# Designing a minibinder for ribosomal silencing factor RsfS

The target is ribosomal silencing factor RsfS from a Bacillota bacterium.

Target sequence: MKPEQVAALVAKSALDKKAEDVVILDMQELPPMTDYFVICTANNNLHQRAVRDEIIARTKEAGIKLRHREDGEGSRWVLLDYGDVVVHIFQQAEREFYALERLWGDAPKLAVSP

Starting binder sequence: MADKQKVLFELYEFAKELGMINWQKIKVLTAVGTAILDELETKTDEEVVKRGKELIEKYKKTDLTLEEIIEDARQ

Modelled complex:
Amino acid sequence: MKPEQVAALVAKSALDKKAEDVVILDMQELPPMTDYFVICTANNNLHQRAVRDEIIARTKEAGIKLRHREDGEGSRWVLLDYGDVVVHIFQQAEREFYALERLWGDAPKLAVSP
Amino acid sequence: MADKQKVLFELYEFAKELGMINWQKIKVLTAVGTAILDELETKTDEEVVKRGKELIEKYKKTDLTLEEIIEDARQ
């Protein structure tokens, strides 16, 4: 599956679990860390875990290997590393405070359809 | 005022030179980049790169979360 298709699958999975403000950033023309970021917002800890778990389940079903995760106890910023796609699941306050989109704001955004 | 893309590229190259594996680079560069965001607007390329390299060295093998790195770096 191509990186763009992985990003789209992740974004759709987040939307299916009612994540808010789902965006895909095209990182390909920026420092070569990864090809795409997928960023979304969950309402609370339980919702954040549900979004995380849905993304992991859908990617596993598609044969896409999760390489690393940062979702330790108490964290309100979940990171899933698929290599060419990196997923960020925030709660609203943390999304605004850490301002990840400000850091990478030159990246083009891909359309995300429900 | 510093050039954000140039600074981030130099920090990425520094992390590569340190031999950091991919997930370490993603975690640490994301946290360090976030921590220095405001400095990009007030300091020179050289000042921000120097600060960023110090932070990368400090956190390259950390057990801290992304949030903890940023909070610690921003003191």

All structures and binding effects described here are computed, and none has been measured.

## Candidate 1: Trp23→Leu + Ile70→Val

How do smaller hydrophobic side chains in the binder's second and fourth helices compare with the starting design, the first baseline?

Prediction: The candidate ranks about level, so the baseline stays. Leu23 rests against target His68 as tryptophan did, while Val70 keeps target Tyr98 but loses Trp77. The extra bulk appears dispensable here.

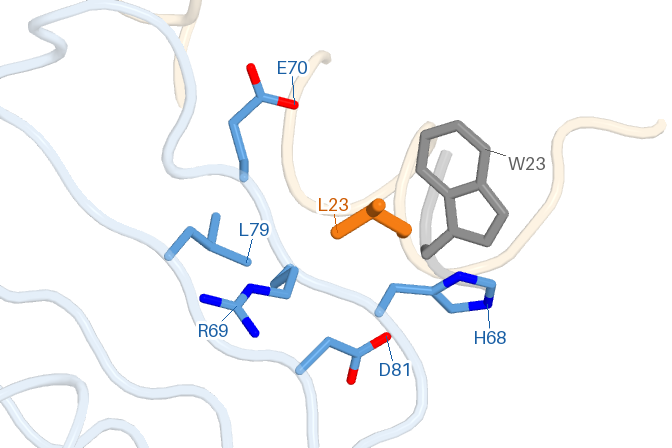
Trp23→Leu near target His68 and Glu70, with the old side chain gray, the new one orange and target residues blue. These views use one predicted model apiece and draw its polar contacts as dashes; the text goes by what most predictions agree on, which may be fewer bonds.

## Candidate 2: Glu67→Ser

What follows from shortening this acidic residue in the fourth helix?

Prediction: The rank hardly moves, and the change is dropped. Glu67 hydrogen-bonds to target Ser75 and the Arg76 backbone and lies against Trp77 and Tyr98, whereas serine only grazes Tyr98. Those hydrogen bonds may add little, since water can satisfy the same groups.

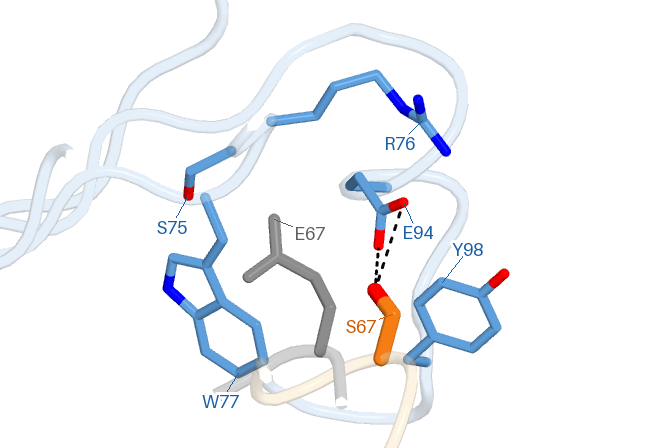
Glu67→Ser with target Ser75, Arg76, Trp77 and Tyr98.

## Candidate 3: Arg74→Ala

What happens when the arginine near the binder's C-terminus becomes alanine?

Prediction: There is no real difference, and Arg74 stays. It only brushes target Phe97 in this baseline, so alanine, which makes no lasting contact, probably gives up little.

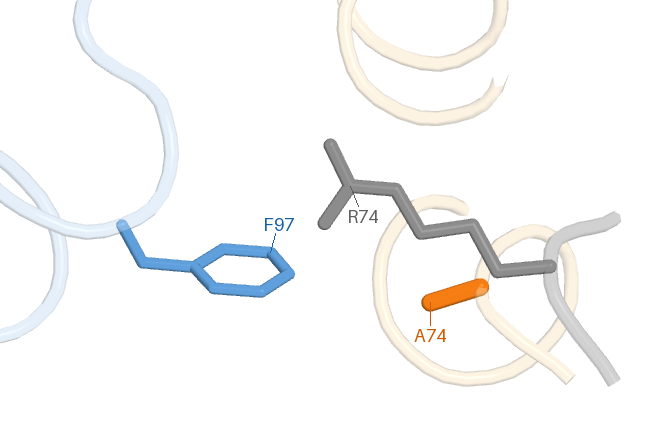
Arg74→Ala beside target Phe97.

## Candidate 4: Glu71→Leu

How does a hydrophobic residue fare at this fourth-helix position?

Prediction: It ranks alongside the baseline and is not kept. Glutamate scarcely reaches target Tyr98, while leucine settles against Phe97. The pairing is chemically reasonable but brings no evident benefit.

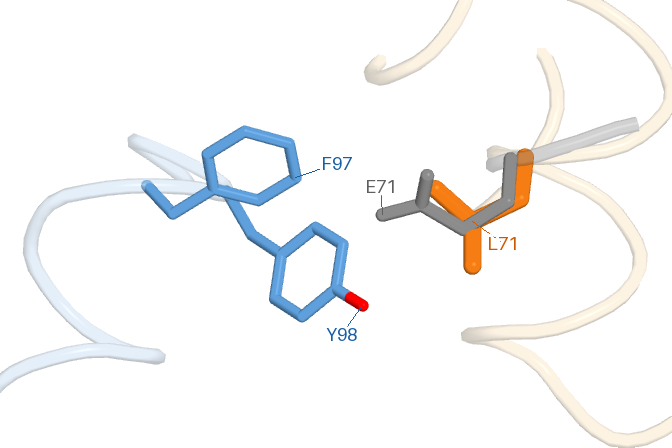
Glu71→Leu with target Phe97 and Tyr98.

## Candidate 5: Tyr12→Val

What is the effect of exchanging a first-helix aromatic ring for a short branched side chain?

Prediction: The ranking is essentially unchanged, and Tyr12 remains. Tyrosine covers target Pro32 and Met33 and hydrogen-bonds to the Pro32 backbone; valine meets Pro31 instead. A new hydrogen bond from binder Thr34 to the target Tyr98 backbone may help offset the loss.

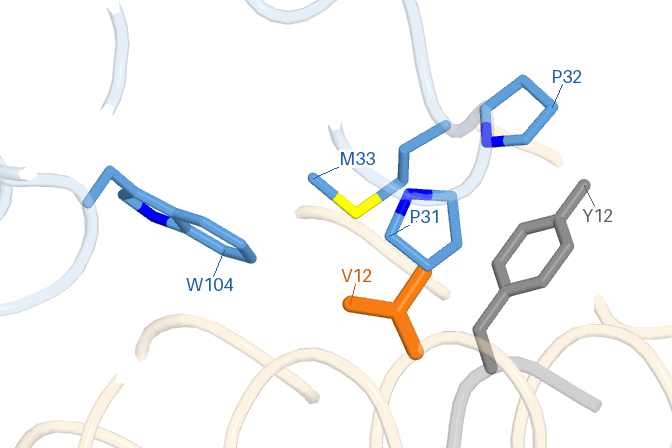
Tyr12→Val with target Pro31, Pro32 and Met33.

## Candidate 6: Trp23→Ser + Lys25→Met

How does the second helix respond to a small polar residue paired with a nonpolar one?

Prediction: This candidate ranks higher and becomes the baseline. Where tryptophan leaned on target His68, Ser23 hydrogen-bonds to Glu70. Position 25 has no steady contact before or after.

Nearby, binder Asn22 bonds to the target Met33 backbone and binder Ile26 reaches target Phe37 and Leu79, although binder Lys27 loses its salt bridge to target Glu70. Serine may let the helix sit more snugly, but the two changes cannot be credited separately.

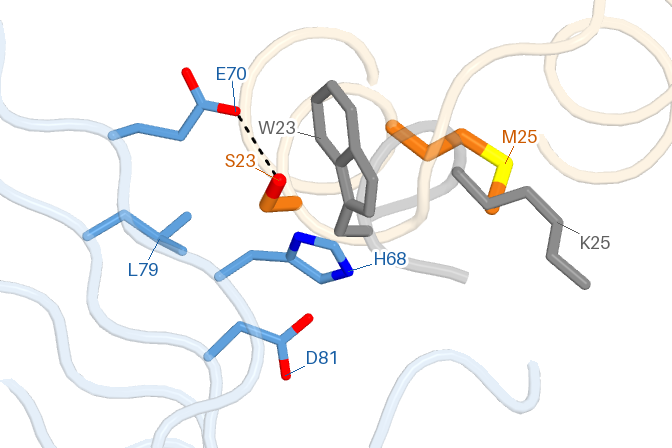
Trp23→Ser + Lys25→Met, with target His68, Glu70, Leu79 and Asp81.

## Candidate 7: Ser23→Leu

With Met25 in place, how does leucine compare with serine?

Prediction: Leucine ranks lower, so serine stays. Leu23 touches target His68, Arg69, Leu79 and Asp81 but cannot hydrogen-bond to Glu70, and binder Ile26 loses target Leu79. This partly charged patch seems to suit a small hydroxyl better than a larger hydrophobic surface.

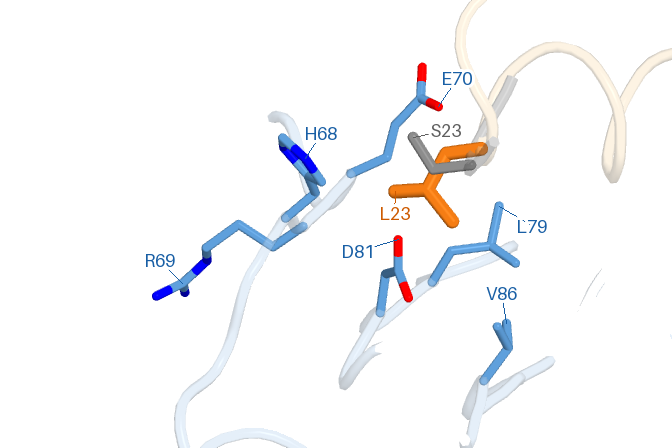
Ser23→Leu with target His68, Arg69, Glu70, Leu79 and Asp81.

## Candidate 8: Ile21→Pro + Leu29→Tyr

What do a loop proline and a second-helix aromatic residue do together?

Prediction: The pair ranks lower and is discarded. Pro21 loses isoleucine's contact with target His68. Tyr29 presses against target Met33 and Trp104, where leucine only skimmed Met33 and Leu103. The binder shifts, breaking the hydrogen bonds from its Asn22 and Ser23; either a stiffer loop or the added bulk could be responsible.

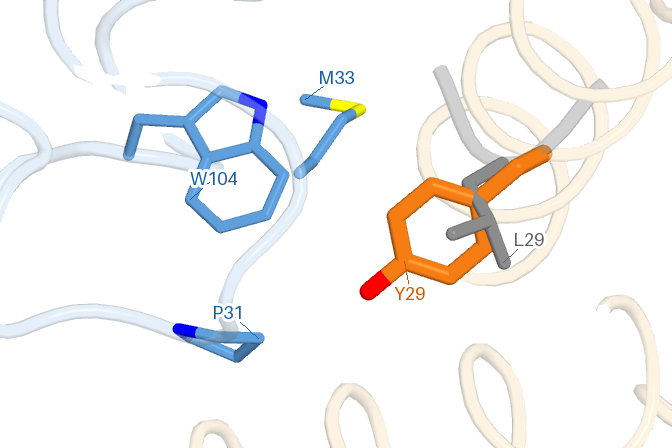
Leu29→Tyr with target Met33 and Trp104, the old binder overlaid on the new pose.

## Candidate 9: Ile70→Val

What does removing a methyl group from this fourth-helix residue do on its own?

Prediction: Valine ranks higher and is carried forward. Isoleucine touches target Phe97 and Tyr98, while valine keeps only Phe97, and binder Arg74 gains a hydrogen bond to the Phe97 backbone. The smaller residue may ease the helix into place. Candidate 1 included the same change without a gain, so its value seems to depend on the surrounding sequence.

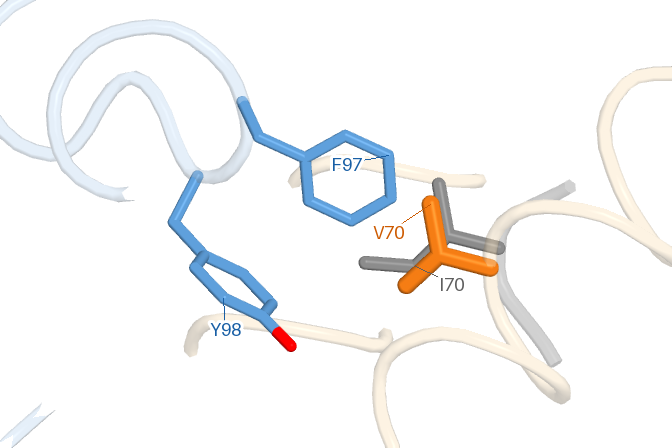
Ile70→Val with target Phe97 and Tyr98.

## Candidate 10: Lys4→Ser + Asp38→Ser

What happens when charged residues in the first and second helices both become serine?

Prediction: The candidate ranks far lower and is set aside. Lys4's hydrogen bond to the target Leu103 backbone disappears, as does Asp38's salt bridge to target Arg102. The pose shifts, and binder Asp3 ends up near the like-charged target Asp106. The original pair plausibly anchors this end of the interface, though their separate contributions are unknown.

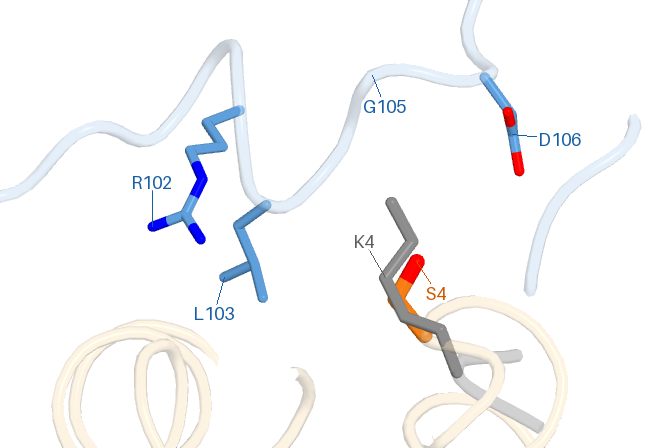
Lys4→Ser with target Arg102, Leu103 and Asp106.

## Candidate 11: Ile21→Tyr + Thr34→Leu

How do larger side chains fare in the loop and second helix?

Prediction: They rank much lower, leaving the baseline in place. Tyr21 loses isoleucine's hold on target His68. Leu34 reaches target Trp77, Tyr98, Leu100 and Leu103 but lacks threonine's hydrogen bond to the Tyr98 backbone. The wider hydrophobic contact apparently fails to compensate, though either change could cause the drop.

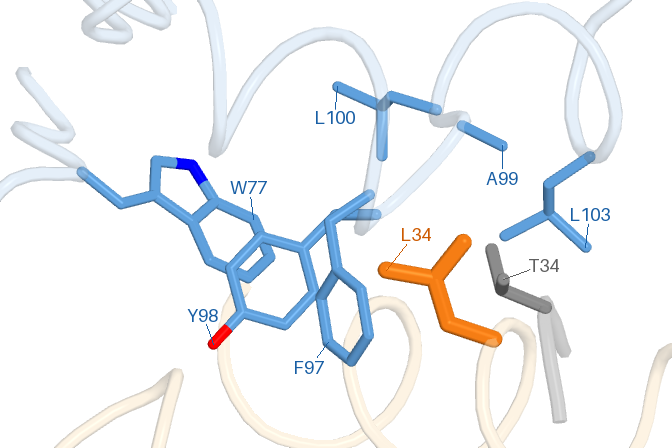
Thr34→Leu with target Trp77, Tyr98, Leu100 and Leu103.

## Candidate 12: Ser23→Leu

How does this change play out with Val70 in the baseline?

Prediction: Here it ranks far lower, and serine is retained. Leucine trades the hydrogen bond to target Glu70 for contact with His68 and Asp81. The binder moves, and its Phe9, Ile21 and Asn22 lose contacts, suggesting that position 23 influences how the whole binder sits.

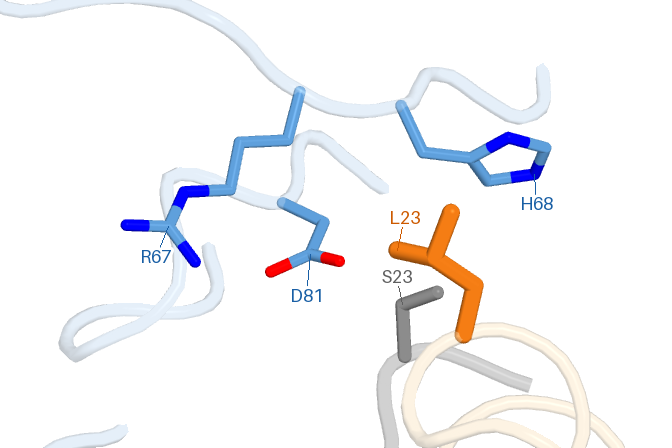
Ser23→Leu with target His68 and Asp81, the old binder superimposed on the new pose.

## Candidate 13: Ser23→Arg + Val70→Leu

What comes of a positive charge at position 23 and a longer side chain at 70?

Prediction: The combination ranks far lower and is not adopted. Despite the acidic target residues nearby, Arg23 forms no salt bridge and lies against His68 instead of Glu70. Leu70 touches target Tyr98 in place of Phe97, and binder Ile26 loses target Phe37 and Leu79. The result fits a preference for compact residues at both positions, without isolating either.

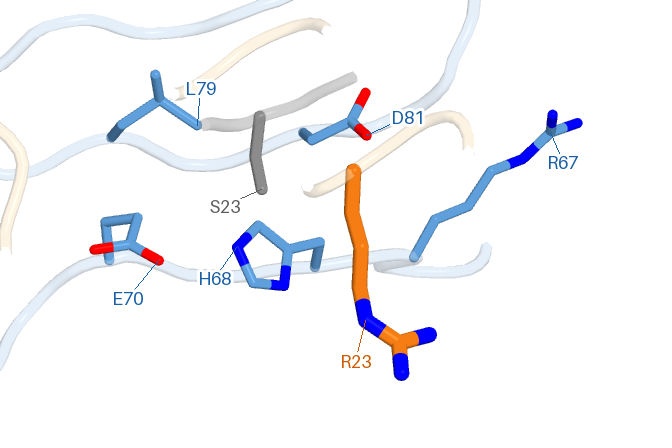
Ser23→Arg with target His68, Glu70 and Asp81.

## Candidate 14: Tyr12→Gly + Gly33→Glu

What if the first helix loses a side chain while the second gains one?

Prediction: This ranks much lower, and neither change is kept. Gly12 abandons tyrosine's contacts with target Pro31, Pro32 and Met33. Glu33 puts a charge against target Trp104, where glycine only grazed Leu103. Since valine was tolerated at 12, the likelier problems are having no side chain there, glycine's weak helix propensity, or an acid on a hydrophobic surface.

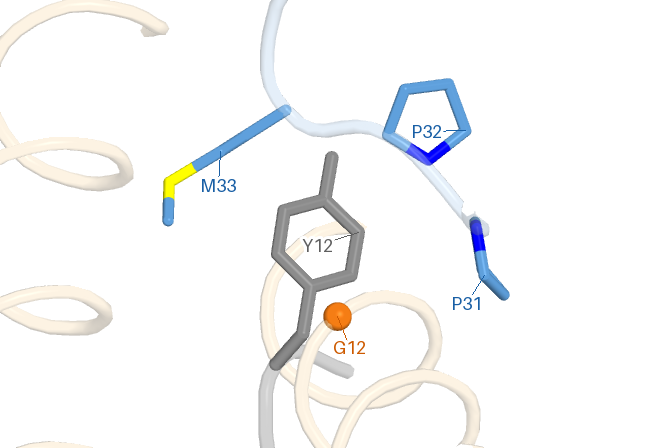
Tyr12→Gly with target Pro31, Pro32 and Met33.

## Candidate 15: Leu8→Lys + Arg74→His

How do lysine in the first helix and histidine in the fourth affect the design?

Prediction: The candidate ranks lower, and the baseline holds. Lys8 keeps leucine's contacts with target Leu103 and Trp104, and adds Pro31, a salt bridge to Asp106 and a hydrogen bond to the Leu103 backbone. However, binder Lys4 loses its bond to that backbone, and His74 lacks arginine's bond to target Phe97. These losses, or the cost of partly burying a charge, may outweigh the gains.

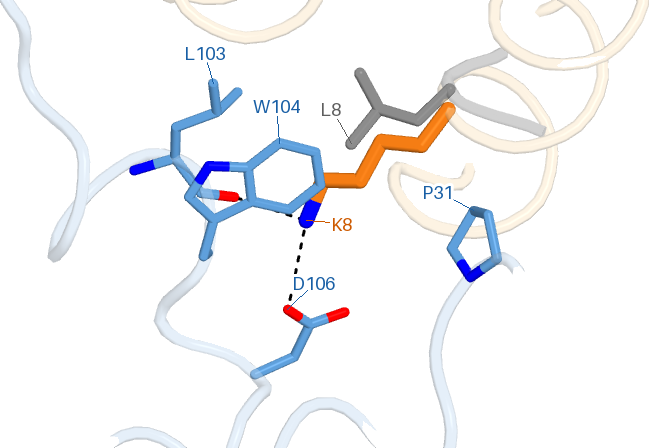
Leu8→Lys with target Pro31, Leu103, Trp104 and Asp106.

## Candidate 16: Thr34→Glu

What does an acidic residue do at this second-helix position?

Prediction: It ranks far lower, so Thr34 stays. Glutamate lies against target Tyr98 and Leu100, the hydrogen bond to the Tyr98 backbone is gone, and the pose shifts. A likely reason is that threonine's hydroxyl can donate to a backbone carbonyl, which a charged carboxylate cannot do.

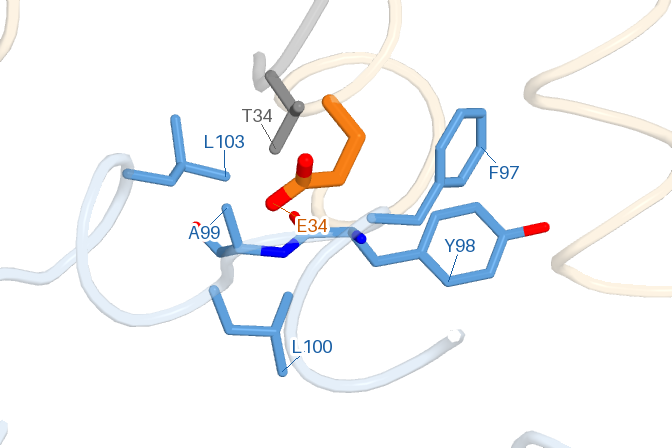
Thr34→Glu with target Tyr98 and Leu100.

## Candidate 17: Ile26→Thr + Glu71→Met

What results from a more polar position 26 and a less polar position 71?

Prediction: The candidate roughly ties with the baseline and is not carried forward. Thr26 retains target Val86 but loses Met33, Phe37 and Leu79, while Met71 touches Phe97 as glutamate now does. The hydrogen bonds from binder Asn22 and Ser23 also vanish. The contacts do not explain the tie, which cautions against treating those bonds as essential.

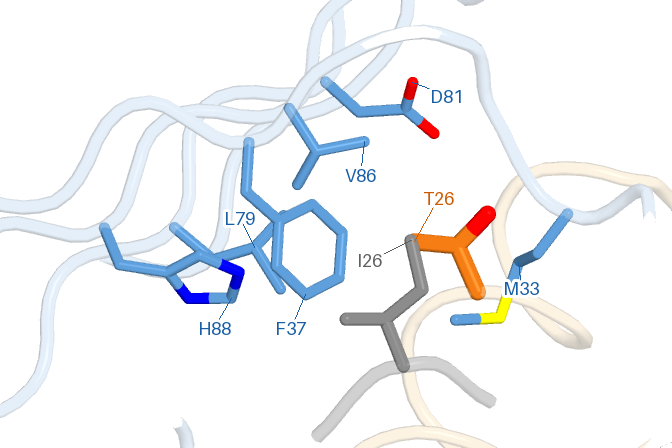
Ile26→Thr with target Met33, Phe37, Leu79 and Val86.

## Candidate 18: Gln5→Ile + Ala31→Gly

How does a hydrophobic residue in the first helix combine with glycine in the second?

Prediction: Together they rank higher, giving a new baseline. Ile5 replaces glutamine's hydrogen bond to target Asp106 with close contact against Leu30 and Asp106. Gly31 only brushes target Tyr98, which alanine rested against. Binder Phe9 now reaches target Leu30, and binder Leu66 reaches target Tyr98. Better hydrophobic cover of Leu30 and extra room for Tyr98 are both plausible causes.

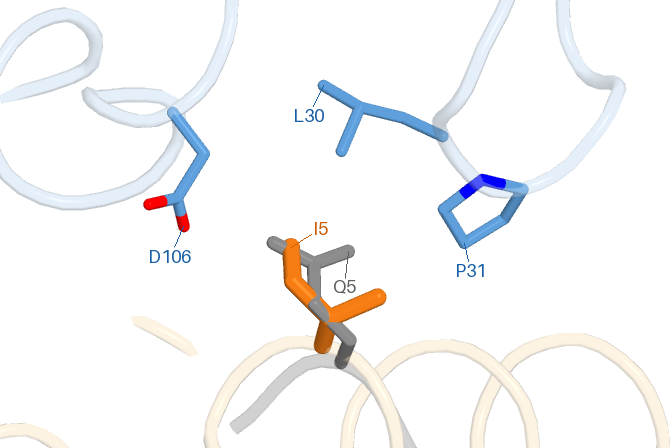
Gln5→Ile with target Leu30, Pro31 and Asp106.

## Candidate 19: Thr34→Glu

How does glutamate at 34 fare alongside Ile5 and Gly31?

Prediction: Again it ranks far lower and is dropped. Glu34 forms a salt bridge with target Arg102 but forfeits threonine's contact and backbone hydrogen bond with Tyr98. Binder Lys4 also loses its bond to the target Arg102 backbone. The charge pair seems a poor substitute for threonine's fit.

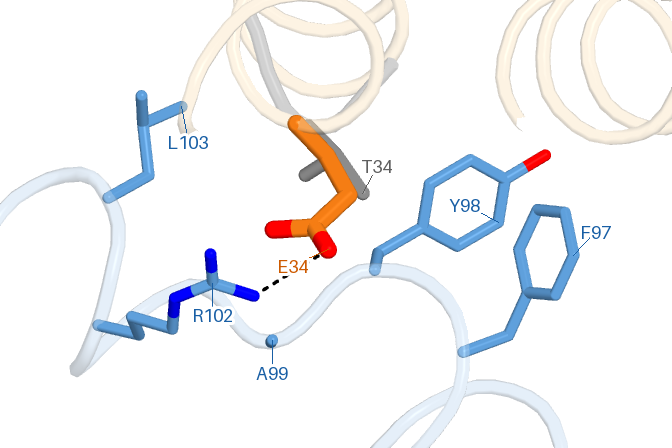
Thr34→Glu with target Tyr98 and Arg102.

## The resulting design

The best design is candidate 18, carrying Gln5→Ile + Trp23→Ser + Lys25→Met + Ala31→Gly + Ile70→Val. It ranks far higher than the starting design, and its interface is predicted with confidence.

Final binder sequence: MADKIKVLFELYEFAKELGMINSQMIKVLTGVGTAILDELETKTDEEVVKRGKELIEKYKKTDLTLEEIVEDARQ

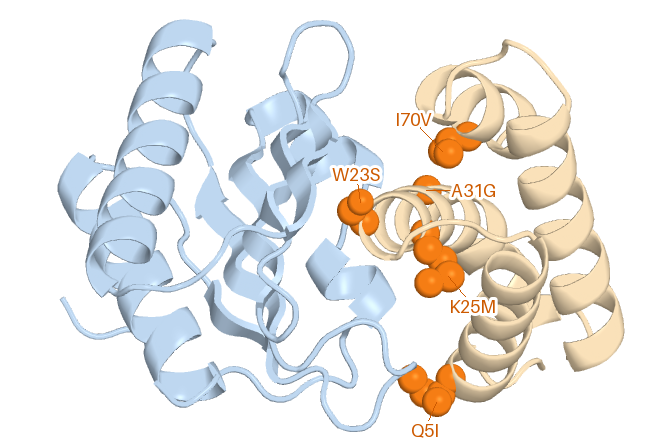
The final complex, with the target pale blue, the binder pale orange and side chains that differ from the start as orange spheres.

## What this target wants from a binder

The predictions favor hydrophobic cover, held in place by short polar side chains and flanking charges. Binder Ile5, Leu8, Phe9 and Tyr12 cover the target's Leu30 to Met33 loop, with Leu8 also meeting Leu103 and Trp104. Binder Ile21, Ile26 and Lys27 face the target's strands, while Thr30 and Leu37 meet target Leu103.

The clearest preferences are for small hydroxyl-bearing residues: Ser23 facing target Glu70, and Thr34 facing the target Tyr98 backbone. Compact Val70 suits target Phe97. The predictions also favor keeping binder Lys4 and Asp38, which form salt bridges with target Asp106 and Arg102, respectively. Binder positions 67 and 71 appear more forgiving.

They disfavor leucine at 23 and glutamate at 34. With less certainty, because these changes came in pairs, they also disfavor replacing Ile21, placing glycine at 12, adding charge at 8 or 33, or adding bulk at 23, 29, 34 or 70. Extra contacts and salt bridges often fail to improve predicted binding, especially when existing backbone hydrogen bonds are lost.